A protein surface crowded with lysines poses a mixed chemical problem. Its charges need water or a partner, while the nonpolar side chains between them are best shielded from solvent. The target here, a nucleotidyltransferase from Candidatus Shapirobacteria, offers such a surface, largely on helices, and the binder is an antibody Fv. Every structure is a model, so read each effect on binding as a prediction rather than a measurement.

Target sequence: MYNGDRKVSKKDLIIAKEYLLWLKKNGVRFNKGYIFGSRAKGTARKDSDLDICIVSDDFGKDLHDQRVELMNLSMKISDIIEPHPMTTVDFNDKYNTLAYEVKKWGVVV

Starting antibody: VH: EVQLVESGGGVVQPGGSLRLSCAASGFSIKDDYVHWVRQAPGKGLEWVSVILTIRQIKYYADSVKGRFSISRDDSKNSLYLQMNSLRTEDTALYYCAKLKFLGVDVDDDDEEDEDVWGQGTTVTVSS VL: QSVLTQPPSASGTPGQRVTISCSGSSSNIEDDDVNWYQQLPGTAPKLLIYSNNKRPSGVPDRFSGSKSGTSASLAISGLQSEDEADYYCAAVDIHEVTVFGGGTKLTVL

Structure prediction before any mutation:
């Protein structure tokens, strides 16, 4: 059983942090980013995606276009990044299953 | 043993240039974040610049943007700060520092989560 | 303009508990991790606290950190004369790698 904080590889954390810095440099505003999914749980294979949840007050009306923009920006950093934009409202919704997973297993970047 | 050693400081007139060097040992500079941080005499710490690892994206404090340029030479395991158009307010002791800003435990087999600072190199800008 | 505010000085007598505050905003302290640095006269800064409340190896447990809302605090219990130093908080942020507070000069009376 985990001791409170989940361990991620240093490599994955560097990829995620440099991606988030790149997002901010390109005008994407967000509150927090989280690594989640298999890499946060310690069950990832070498070819697994790096799932990153990006929580922002600015998201919401056009999540498809926002996800496309986030994917395009990820190409600068690494092709294993799978971005998941989420509004702050959905992140705080206790019945949102993705938000629940991110809160339970996610690692703040 | 992880170690950082700064050099290249000196005395210059306003408008002049200096190039600072930071030699790293005990780790590969391409794999970690090494920053420039400065401290004016009798003043606090001021972050100056960092170069990122994957694509070497460069970040600067607003006070130095357009005048300072950070670079890294992986073959020499060294970090550089080219300082142009120097001003009297750039007078400071300049540190390079390996700052671990990762806020979570990494895999136990990977890394220790400790900062390393050099001793600094003095830059004095005076007319 | 500084986004992290510390009192310029603090004092205590040996054996006392002293706290040093660091006030910020939702965009730095609330959202980001806070580190604390000790700088003895004539020396490079030393990391004292990281990730709000964690101590690196070799730092005595009489140093502790906490964060609540937009404020962070460094506590030093069992104050000793060698604790006389400058103390800096820093916000560790993915887009501004480190922003330092103005520093607090601690005098041990």
């Amino acid at each position: 059983m985990y001791n409170g904080d989940r361990k991620v590889s240093k490599k994955d954390l560097i990829i995620a942090k440099e991606y988030l810095l790149w997002l901010k440099k390109n005008g994407v505003r967000f509150n927090k980013g989280y690594i989640f999914g298999s890499r946060a749980k310690g069950t990832a294979r070498k070819d697994s995606d790096l799932d990153i949840c990006i929580v922002s007050d600015d998201f919401g009306k056009d999540l498809h276009d926002q996800r496309v923009e986030l994917m395009n920006l990820s190409m600068k950093i690494s092709d294993i990044i799978e971005p998941h934009p989420m509004t702050t409202v959905d992140f705080n919704d206790k019945y949102n299953t993705l938000a629940y997973e991110v809160k339970k297993w996610g690692v703040v970047v | 043993e992880v170690q950082l050693v700064e050099s290249g400081g000196g005395v210059v007139q306003p408008g002049g240039s200096l190039r600072l060097s930071c030699a790293a040992s005990g780790f590969s500079i391409k794999d970690d974040y090494v920053h420039w941080v400065r401290q004016a005499p009798g003043k606090g710490l001021e972050w100056v610049s960092v170069i990122l690892t994957i694509r070497q994206i460069k970040y600067y404090a607003d006070s130095v943007k357009g005048r300072f340029s950070i670079s890294r030479d992986d073959s020499k395991n060294s970090l550089y700060l080219q300082m142009n158009s120097l001003r009297t307010e750039d007078t400071a002791l300049y540190y390079c520092a390996k700052l671990k800003f990762l806020g979570v435990d990494v895999d136990d087999d990977d890394e220790e989560d400790e900062d390393v600072w050099g001793q600094g190199t003095t830059v004095t800008v005076s007319s | 303009q500084s986004v992290l505010t510390q009192p310029p000085s603090a004092s205590g007598t040996p054996g006392q508990r002293v706290t040093i505050s660091c006030s910020g905003s939702s965009s730095n302290i609330e959202d980001d991790d806070v580190n604390w640095y000790q700088q003895l006269p004539g020396t490079a800064p030393k990391l004292l606290i990281y990730s709000n409340n964690k101590r690196p190896s070799g730092v005595p447990d009489r140093f502790s950190g906490s964060k609540s809302g937009t404020s962070a605090s460094l506590a030093i219990s069992g104050l000793q004369s060698e604790d006389e130093a400058d103390y800096y908080c820093a916000a560790v942020d993915i887009h501004e790698v480190t922003v330092f507070g103005g520093g607090t000069k601690l005098t041990v009376l």

Numbering runs sequentially along each chain. H: and L: mark the antibody's heavy and light chains, and residues without a prefix belong to the target. Each mutant is made from, and compared with, the best design so far, called the reference.

We begin with H:I54Y in CDR-H2, where the isoleucine lies against Ile15, Glu18 and Ile77 and hydrogen-bonds to Glu18 through its backbone. Predicted binding is essentially unchanged, so the starting design remains the reference. Tyrosine keeps all these contacts, although H:Val104 loses touch with Val107. The patch seems to have room for a ring without rewarding it.

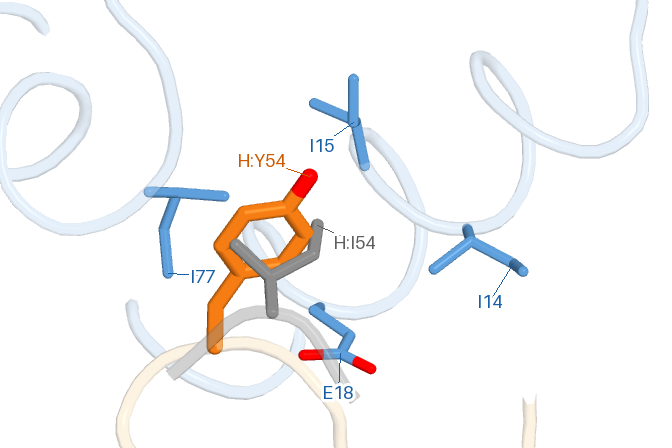
H:I54Y beside Ile15, Glu18 and Ile77, with the old side chain in gray, the new one in orange and target residues in blue. The close-ups each come from a single predicted structure, whose polar contacts are dashed; the discussion ignores those that don't recur across predictions.

H:D31P replaces a CDR-H1 aspartate that only grazes Ile14. This mutant is a far poorer predicted binder, and it cannot be placed reliably on the target. So slight a contact does not explain the loss. Proline restricts the backbone and lacks an amide hydrogen, so it may distort the loop.

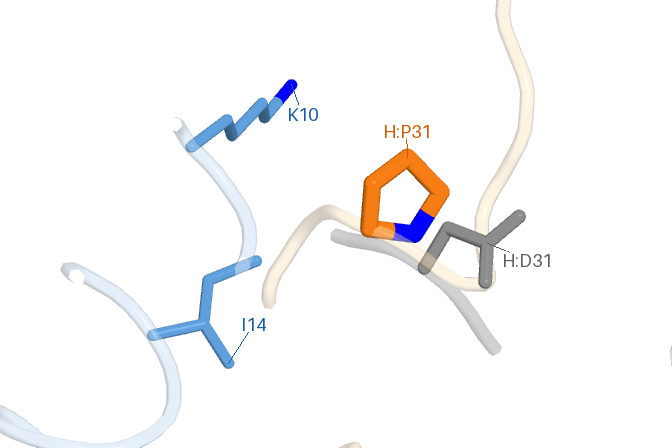
H:D31P near Lys10 and Ile14.

H:I54R returns to the isoleucine that covers Ile15, Glu18 and Ile77. The calculation strongly disfavors it and yields no dependable binding geometry. Since isoleucine and tyrosine both fit, the likely trouble is charge: arginine would be costly to strip of water against two isoleucines, even with a glutamate nearby.

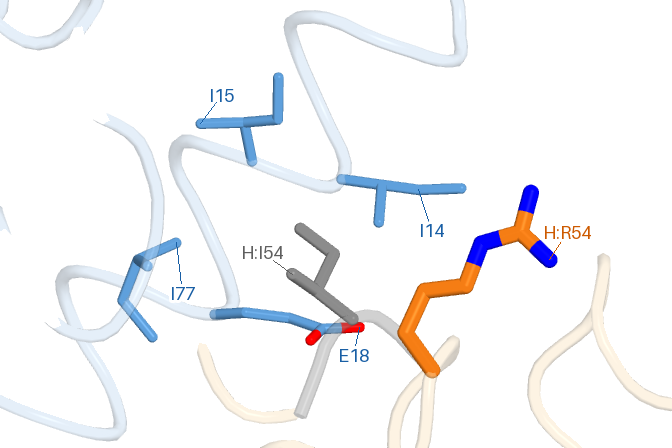
H:I54R overlaid on the reference pose, with Ile15, Glu18 and Ile77.

Two CDR-H3 mutations come together in H:D105G and H:E114L. The aspartate rests against Lys7, while the glutamate has no lasting contact with the target. The pair is expected to help, and this mutant becomes the reference. H:Gly105 just brushes Lys7 and Val8, H:Leu114 still has no steady partner, and H:Asp113 gains contact with Lys10. Removing two charges from a very acidic loop may ease its internal repulsion, but neither mutation can be credited alone.

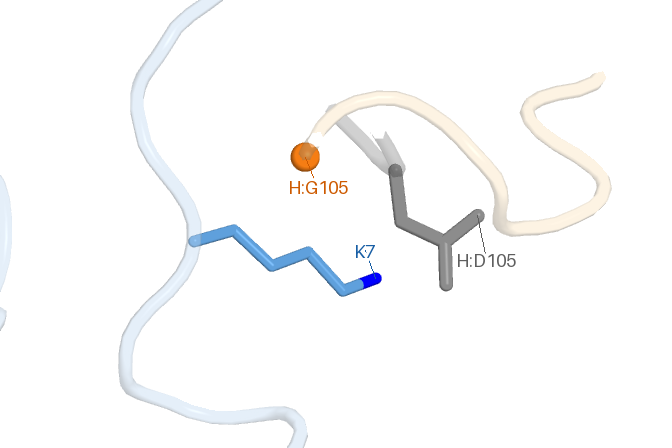
H:D105G next to Lys7.

In the same loop, H:V106T alters a valine that touches Leu13. The calculation shows no real preference, and valine stays. Threonine, similar in shape but more polar, only skims Val8, Lys10 and Leu13, while L:Ile94 gains contact with Leu21. The valine's contact apparently contributes little.

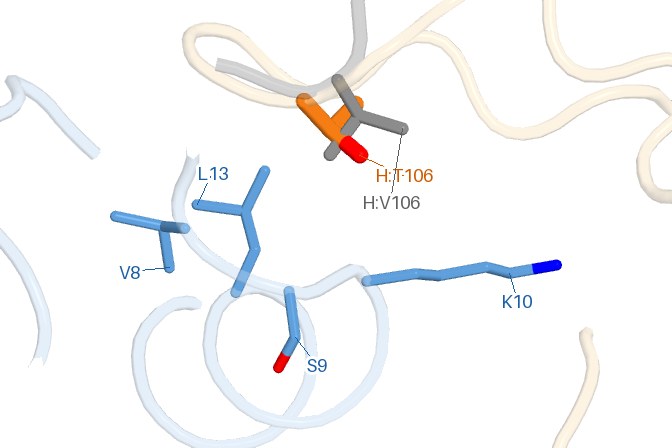
H:V106T among Val8, Ser9, Lys10 and Leu13.

H:Y33S changes a CDR-H1 tyrosine that leans on Ile14 and Glu18 and hydrogen-bonds to the latter. The mutation is predicted to destabilize the complex severely, leaving no trustworthy pose. Serine keeps a hydroxyl, but it is probably too short to reach the glutamate, and it has no ring to cover Ile14.

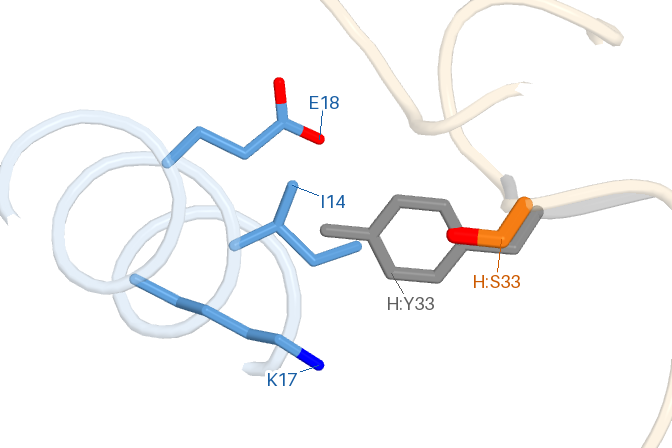
H:Y33S overlaid on the reference pose, with Ile14, Lys17 and Glu18.

In CDR-L3, L:I94L swaps an isoleucine that contacts Lys17 and forms a backbone hydrogen bond to it. The mutant is expected to be a weaker binder and is set aside. Leucine meets Lys24 instead, and the antibody shifts on the target. H:Arg55 leaves Trp22 and Lys76 and hydrogen-bonds to the backbone of Ile77, while H:Ile54 reaches Ile14 and H:Ile57 reaches Lys76. Moving a single branch in a side chain seems enough to alter how the whole binder sits.

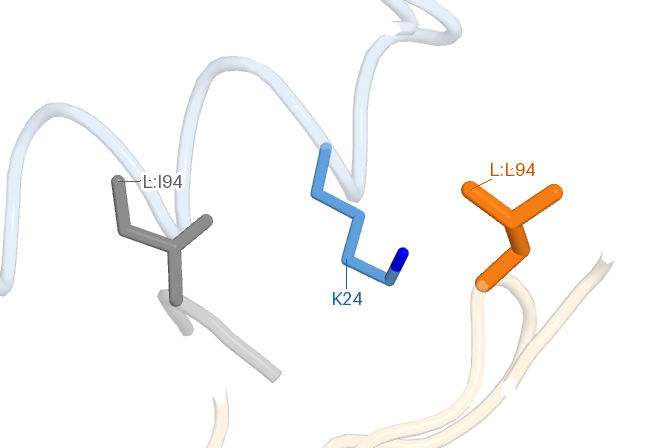
L:I94L near Lys24, with the earlier binder overlaid on the new pose.

H:L52K puts lysine in place of a CDR-H2 leucine that lightly touches Glu18 and Leu21. It is expected to hurt badly, and the modeled complex becomes unreliable. Pairing with Glu18 might look attractive, but the new charge would also sit near Leu21 and Lys17, where partial burial and repulsion could outweigh any gain.

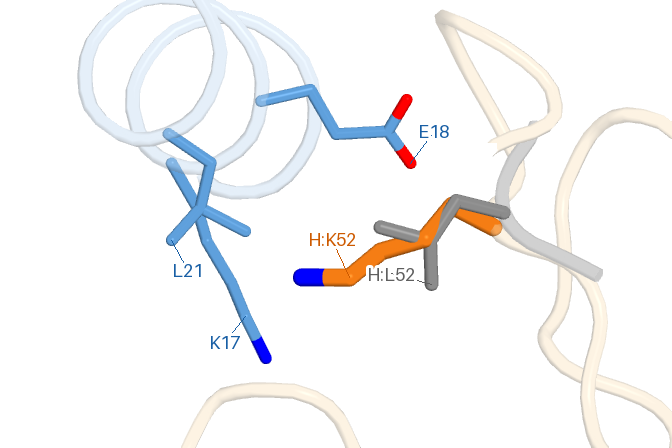
H:L52K overlaid on the reference pose, with Lys17, Glu18 and Leu21.

The next mutant combines H:F101Y with H:G105D. In CDR-H3, the phenylalanine spans Lys10, Leu13 and Ile14, and the glycine grazes Lys7 and Val8. The result is a poorer predicted binder, so neither mutation is kept. Tyrosine holds Lys10 and Ile14 but loses Leu13, and the restored aspartate makes only glancing contacts. H:Val104 takes over from H:Val106 at Leu13, and H:Asp113 loses its salt bridge to Lys10. Either the added hydroxyl or the returning charge could be unsettling the loop.

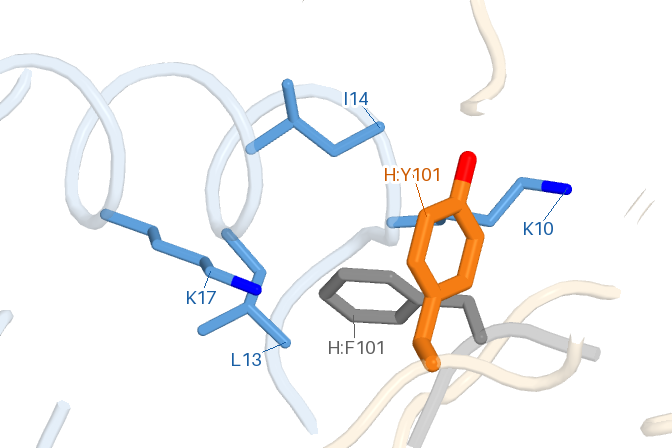
H:F101Y beside Lys10, Leu13, Ile14 and Lys17.

H:D31E and H:Y33I together change the aspartate at the edge of Ile14 and the tyrosine that contacts Ile14 and bonds to Glu18. This mutant is expected to be a much weaker binder, with no credible placement on the target. The effects cannot be separated, but the serine result casts suspicion on position 33: isoleucine supplies neither the ring nor the hydrogen bond.

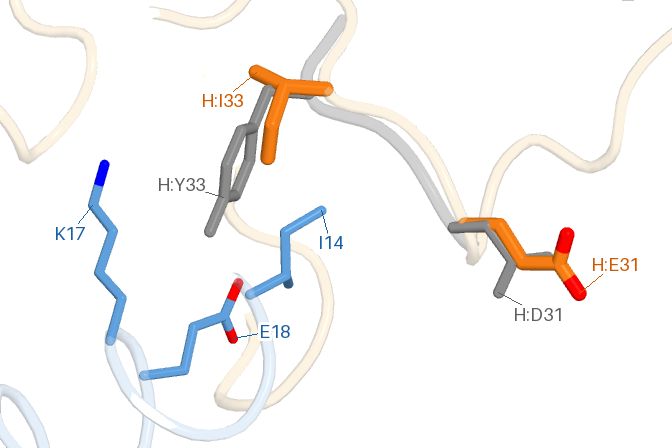
H:Y33I and H:D31E overlaid on the reference pose, with Ile14, Lys17 and Glu18.

Back in CDR-H2, H:R55L replaces an arginine lying against Trp22, Lys76 and Ile77. The calculation favors the mutant, which becomes the new reference. Leucine keeps all three neighbors and adds Glu18, with both close contact and a backbone hydrogen bond. Elsewhere, H:Ile57 reaches Lys25 and H:Asp107 forms a salt bridge with Lys7. A compact nonpolar side chain probably suits the tryptophan and isoleucine, and it removes a positive charge from beside Lys76.

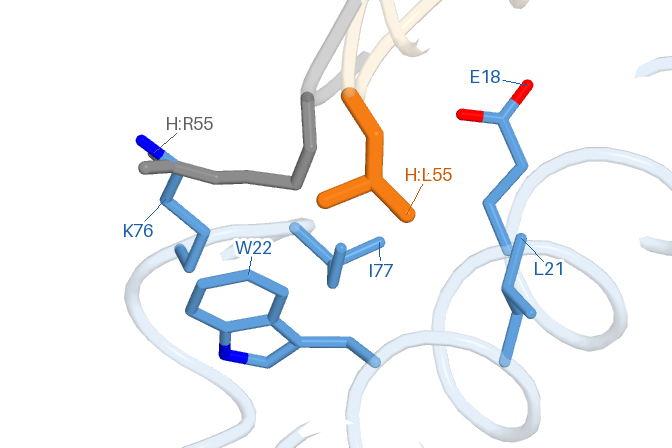
H:R55L among Glu18, Leu21, Trp22, Lys76 and Ile77.

Two positions earlier, H:T53I changes a threonine that hydrogen-bonds to Glu18 through both its side chain and its backbone. The mutation is predicted to stabilize the complex and joins the reference. Isoleucine gives up the side-chain bond, keeps the backbone one and gains contact with Ile14. With other donors already serving Glu18, covering nonpolar surface is plausibly worth more than one extra hydrogen bond.

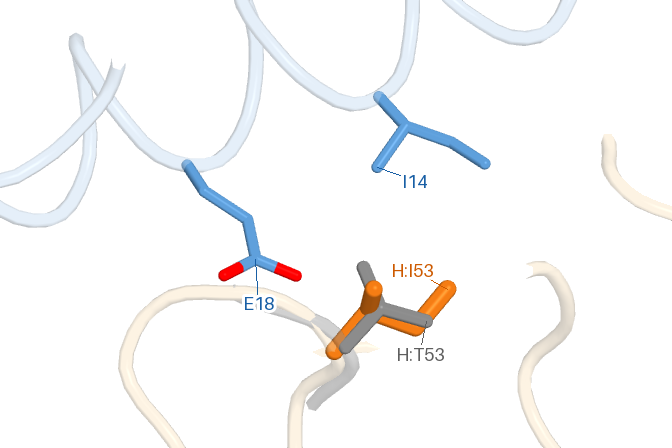
H:T53I beside Ile14 and Glu18.

H:D32E lengthens the CDR-H1 aspartate that forms a salt bridge with Lys10. It is expected neither to help nor to hurt, so aspartate is retained. Glutamate makes the same bridge, presumably because the flexible lysine can meet either acid.

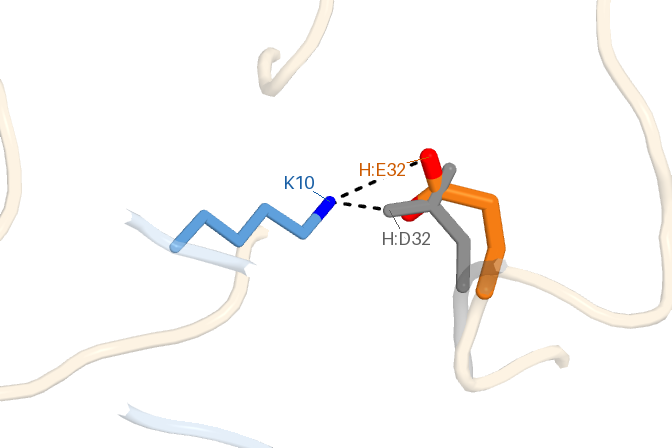
H:D32E with Lys10.

H:G105F places a large ring where glycine makes faint contacts with Tyr2, Arg6, Lys7, Val8 and Val107. Predicted binding holds about level, and the reference keeps its glycine. Phenylalanine settles against Val107, while H:Asp107 loses contact with Lys7. Since such different residues fare alike, the earlier gain from the double mutant is unlikely to depend on glycine's small size or flexibility.

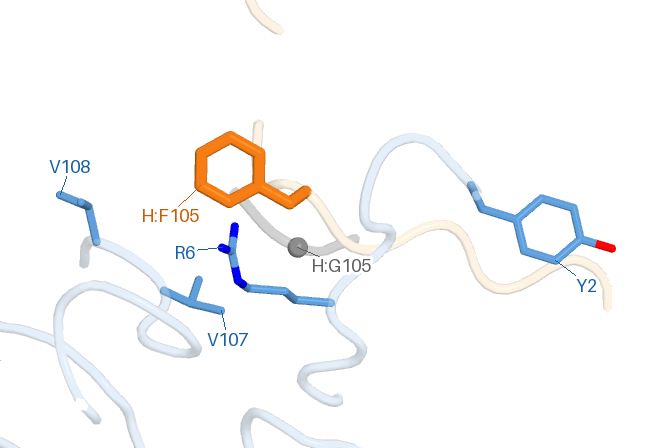
H:G105F near Tyr2, Arg6, Val107 and Val108.

H:L55Y revisits the leucine that touches Glu18, Trp22, Lys76 and Ile77 and bonds to Glu18 through its backbone. This mutant is strongly disfavored by the calculation. Tyrosine keeps only Trp22 and Lys76, and the backbone bond disappears. Farther away, H:Phe101 loses Lys17 and L:Ile94 loses Leu21. The rigid ring is probably too bulky to let the loop sit closely, so shape seems to matter here as well as polarity.

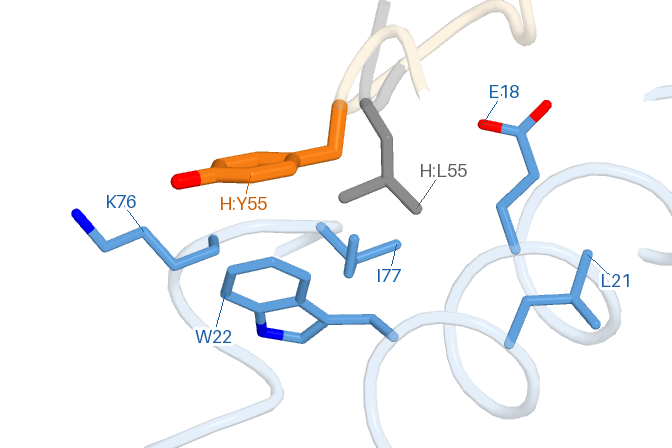
H:L55Y among Glu18, Leu21, Trp22, Lys76 and Ile77.

H:D113N neutralizes a CDR-H3 aspartate that lies against Lys10 and forms a salt bridge with it. The calculation rates the mutant about equal to the reference, which stands. Asparagine keeps the contact without the bridge, and H:Glu112 gains a backbone hydrogen bond to Lys10, while H:Asp107 and L:Glu96 lose contact with Lys7 and Lys17, respectively. The new bond may compensate, or the bridge may simply be worth little.

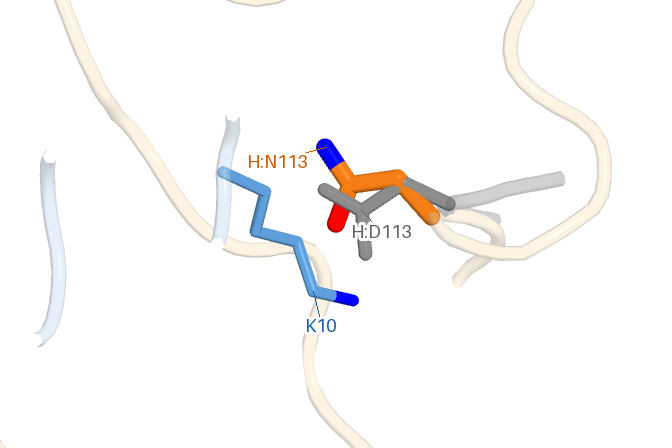
H:D113N with Lys10.

The best design overall carries H:T53I, H:R55L, H:D105G and H:E114L. It is a far better predicted binder than the starting antibody, and its interface is modeled with confidence.

Final antibody: VH: EVQLVESGGGVVQPGGSLRLSCAASGFSIKDDYVHWVRQAPGKGLEWVSVILIILQIKYYADSVKGRFSISRDDSKNSLYLQMNSLRTEDTALYYCAKLKFLGVGVDDDDEEDLDVWGQGTTVTVSS VL: QSVLTQPPSASGTPGQRVTISCSGSSSNIEDDDVNWYQQLPGTAPKLLIYSNNKRPSGVPDRFSGSKSGTSASLAISGLQSEDEADYYCAAVDIHEVTVFGGGTKLTVL

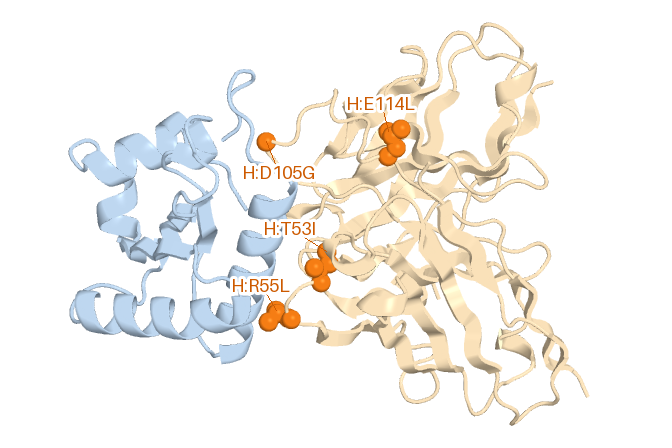
The final complex, with the target in pale blue, the antibody in pale orange and the side chains that differ from the start as orange spheres.

The predictions favor a binder that surrounds Glu18 with hydrogen bonds while covering the nonpolar surface beside it. H:Tyr33 does both, and the backbone of heavy-chain positions 53 to 55 supplies further bonds. The preferred side chains along that stretch are uncharged and largely nonpolar: isoleucine at 53 for Ile14, isoleucine or tyrosine at 54 for Ile15 and Ile77, and leucine at 55 for Trp22 and Ile77. H:Phe101 covers Leu13 and Ile14, and L:Ile94 covers Leu21 in the final model.

Around this core, acids pair with the target's lysines: H:Asp32 and H:Asp113 with Lys10, and L:Glu96 with Lys17. The calculation is more forgiving here, accepting either acid at heavy-chain position 32, an amide at 113, and some variety at 105 and 106. It argues against positive charge at heavy-chain positions 52, 54 and 55, tyrosine at 55, proline at 31, the loss of H:Tyr33, and leucine in place of L:Ile94.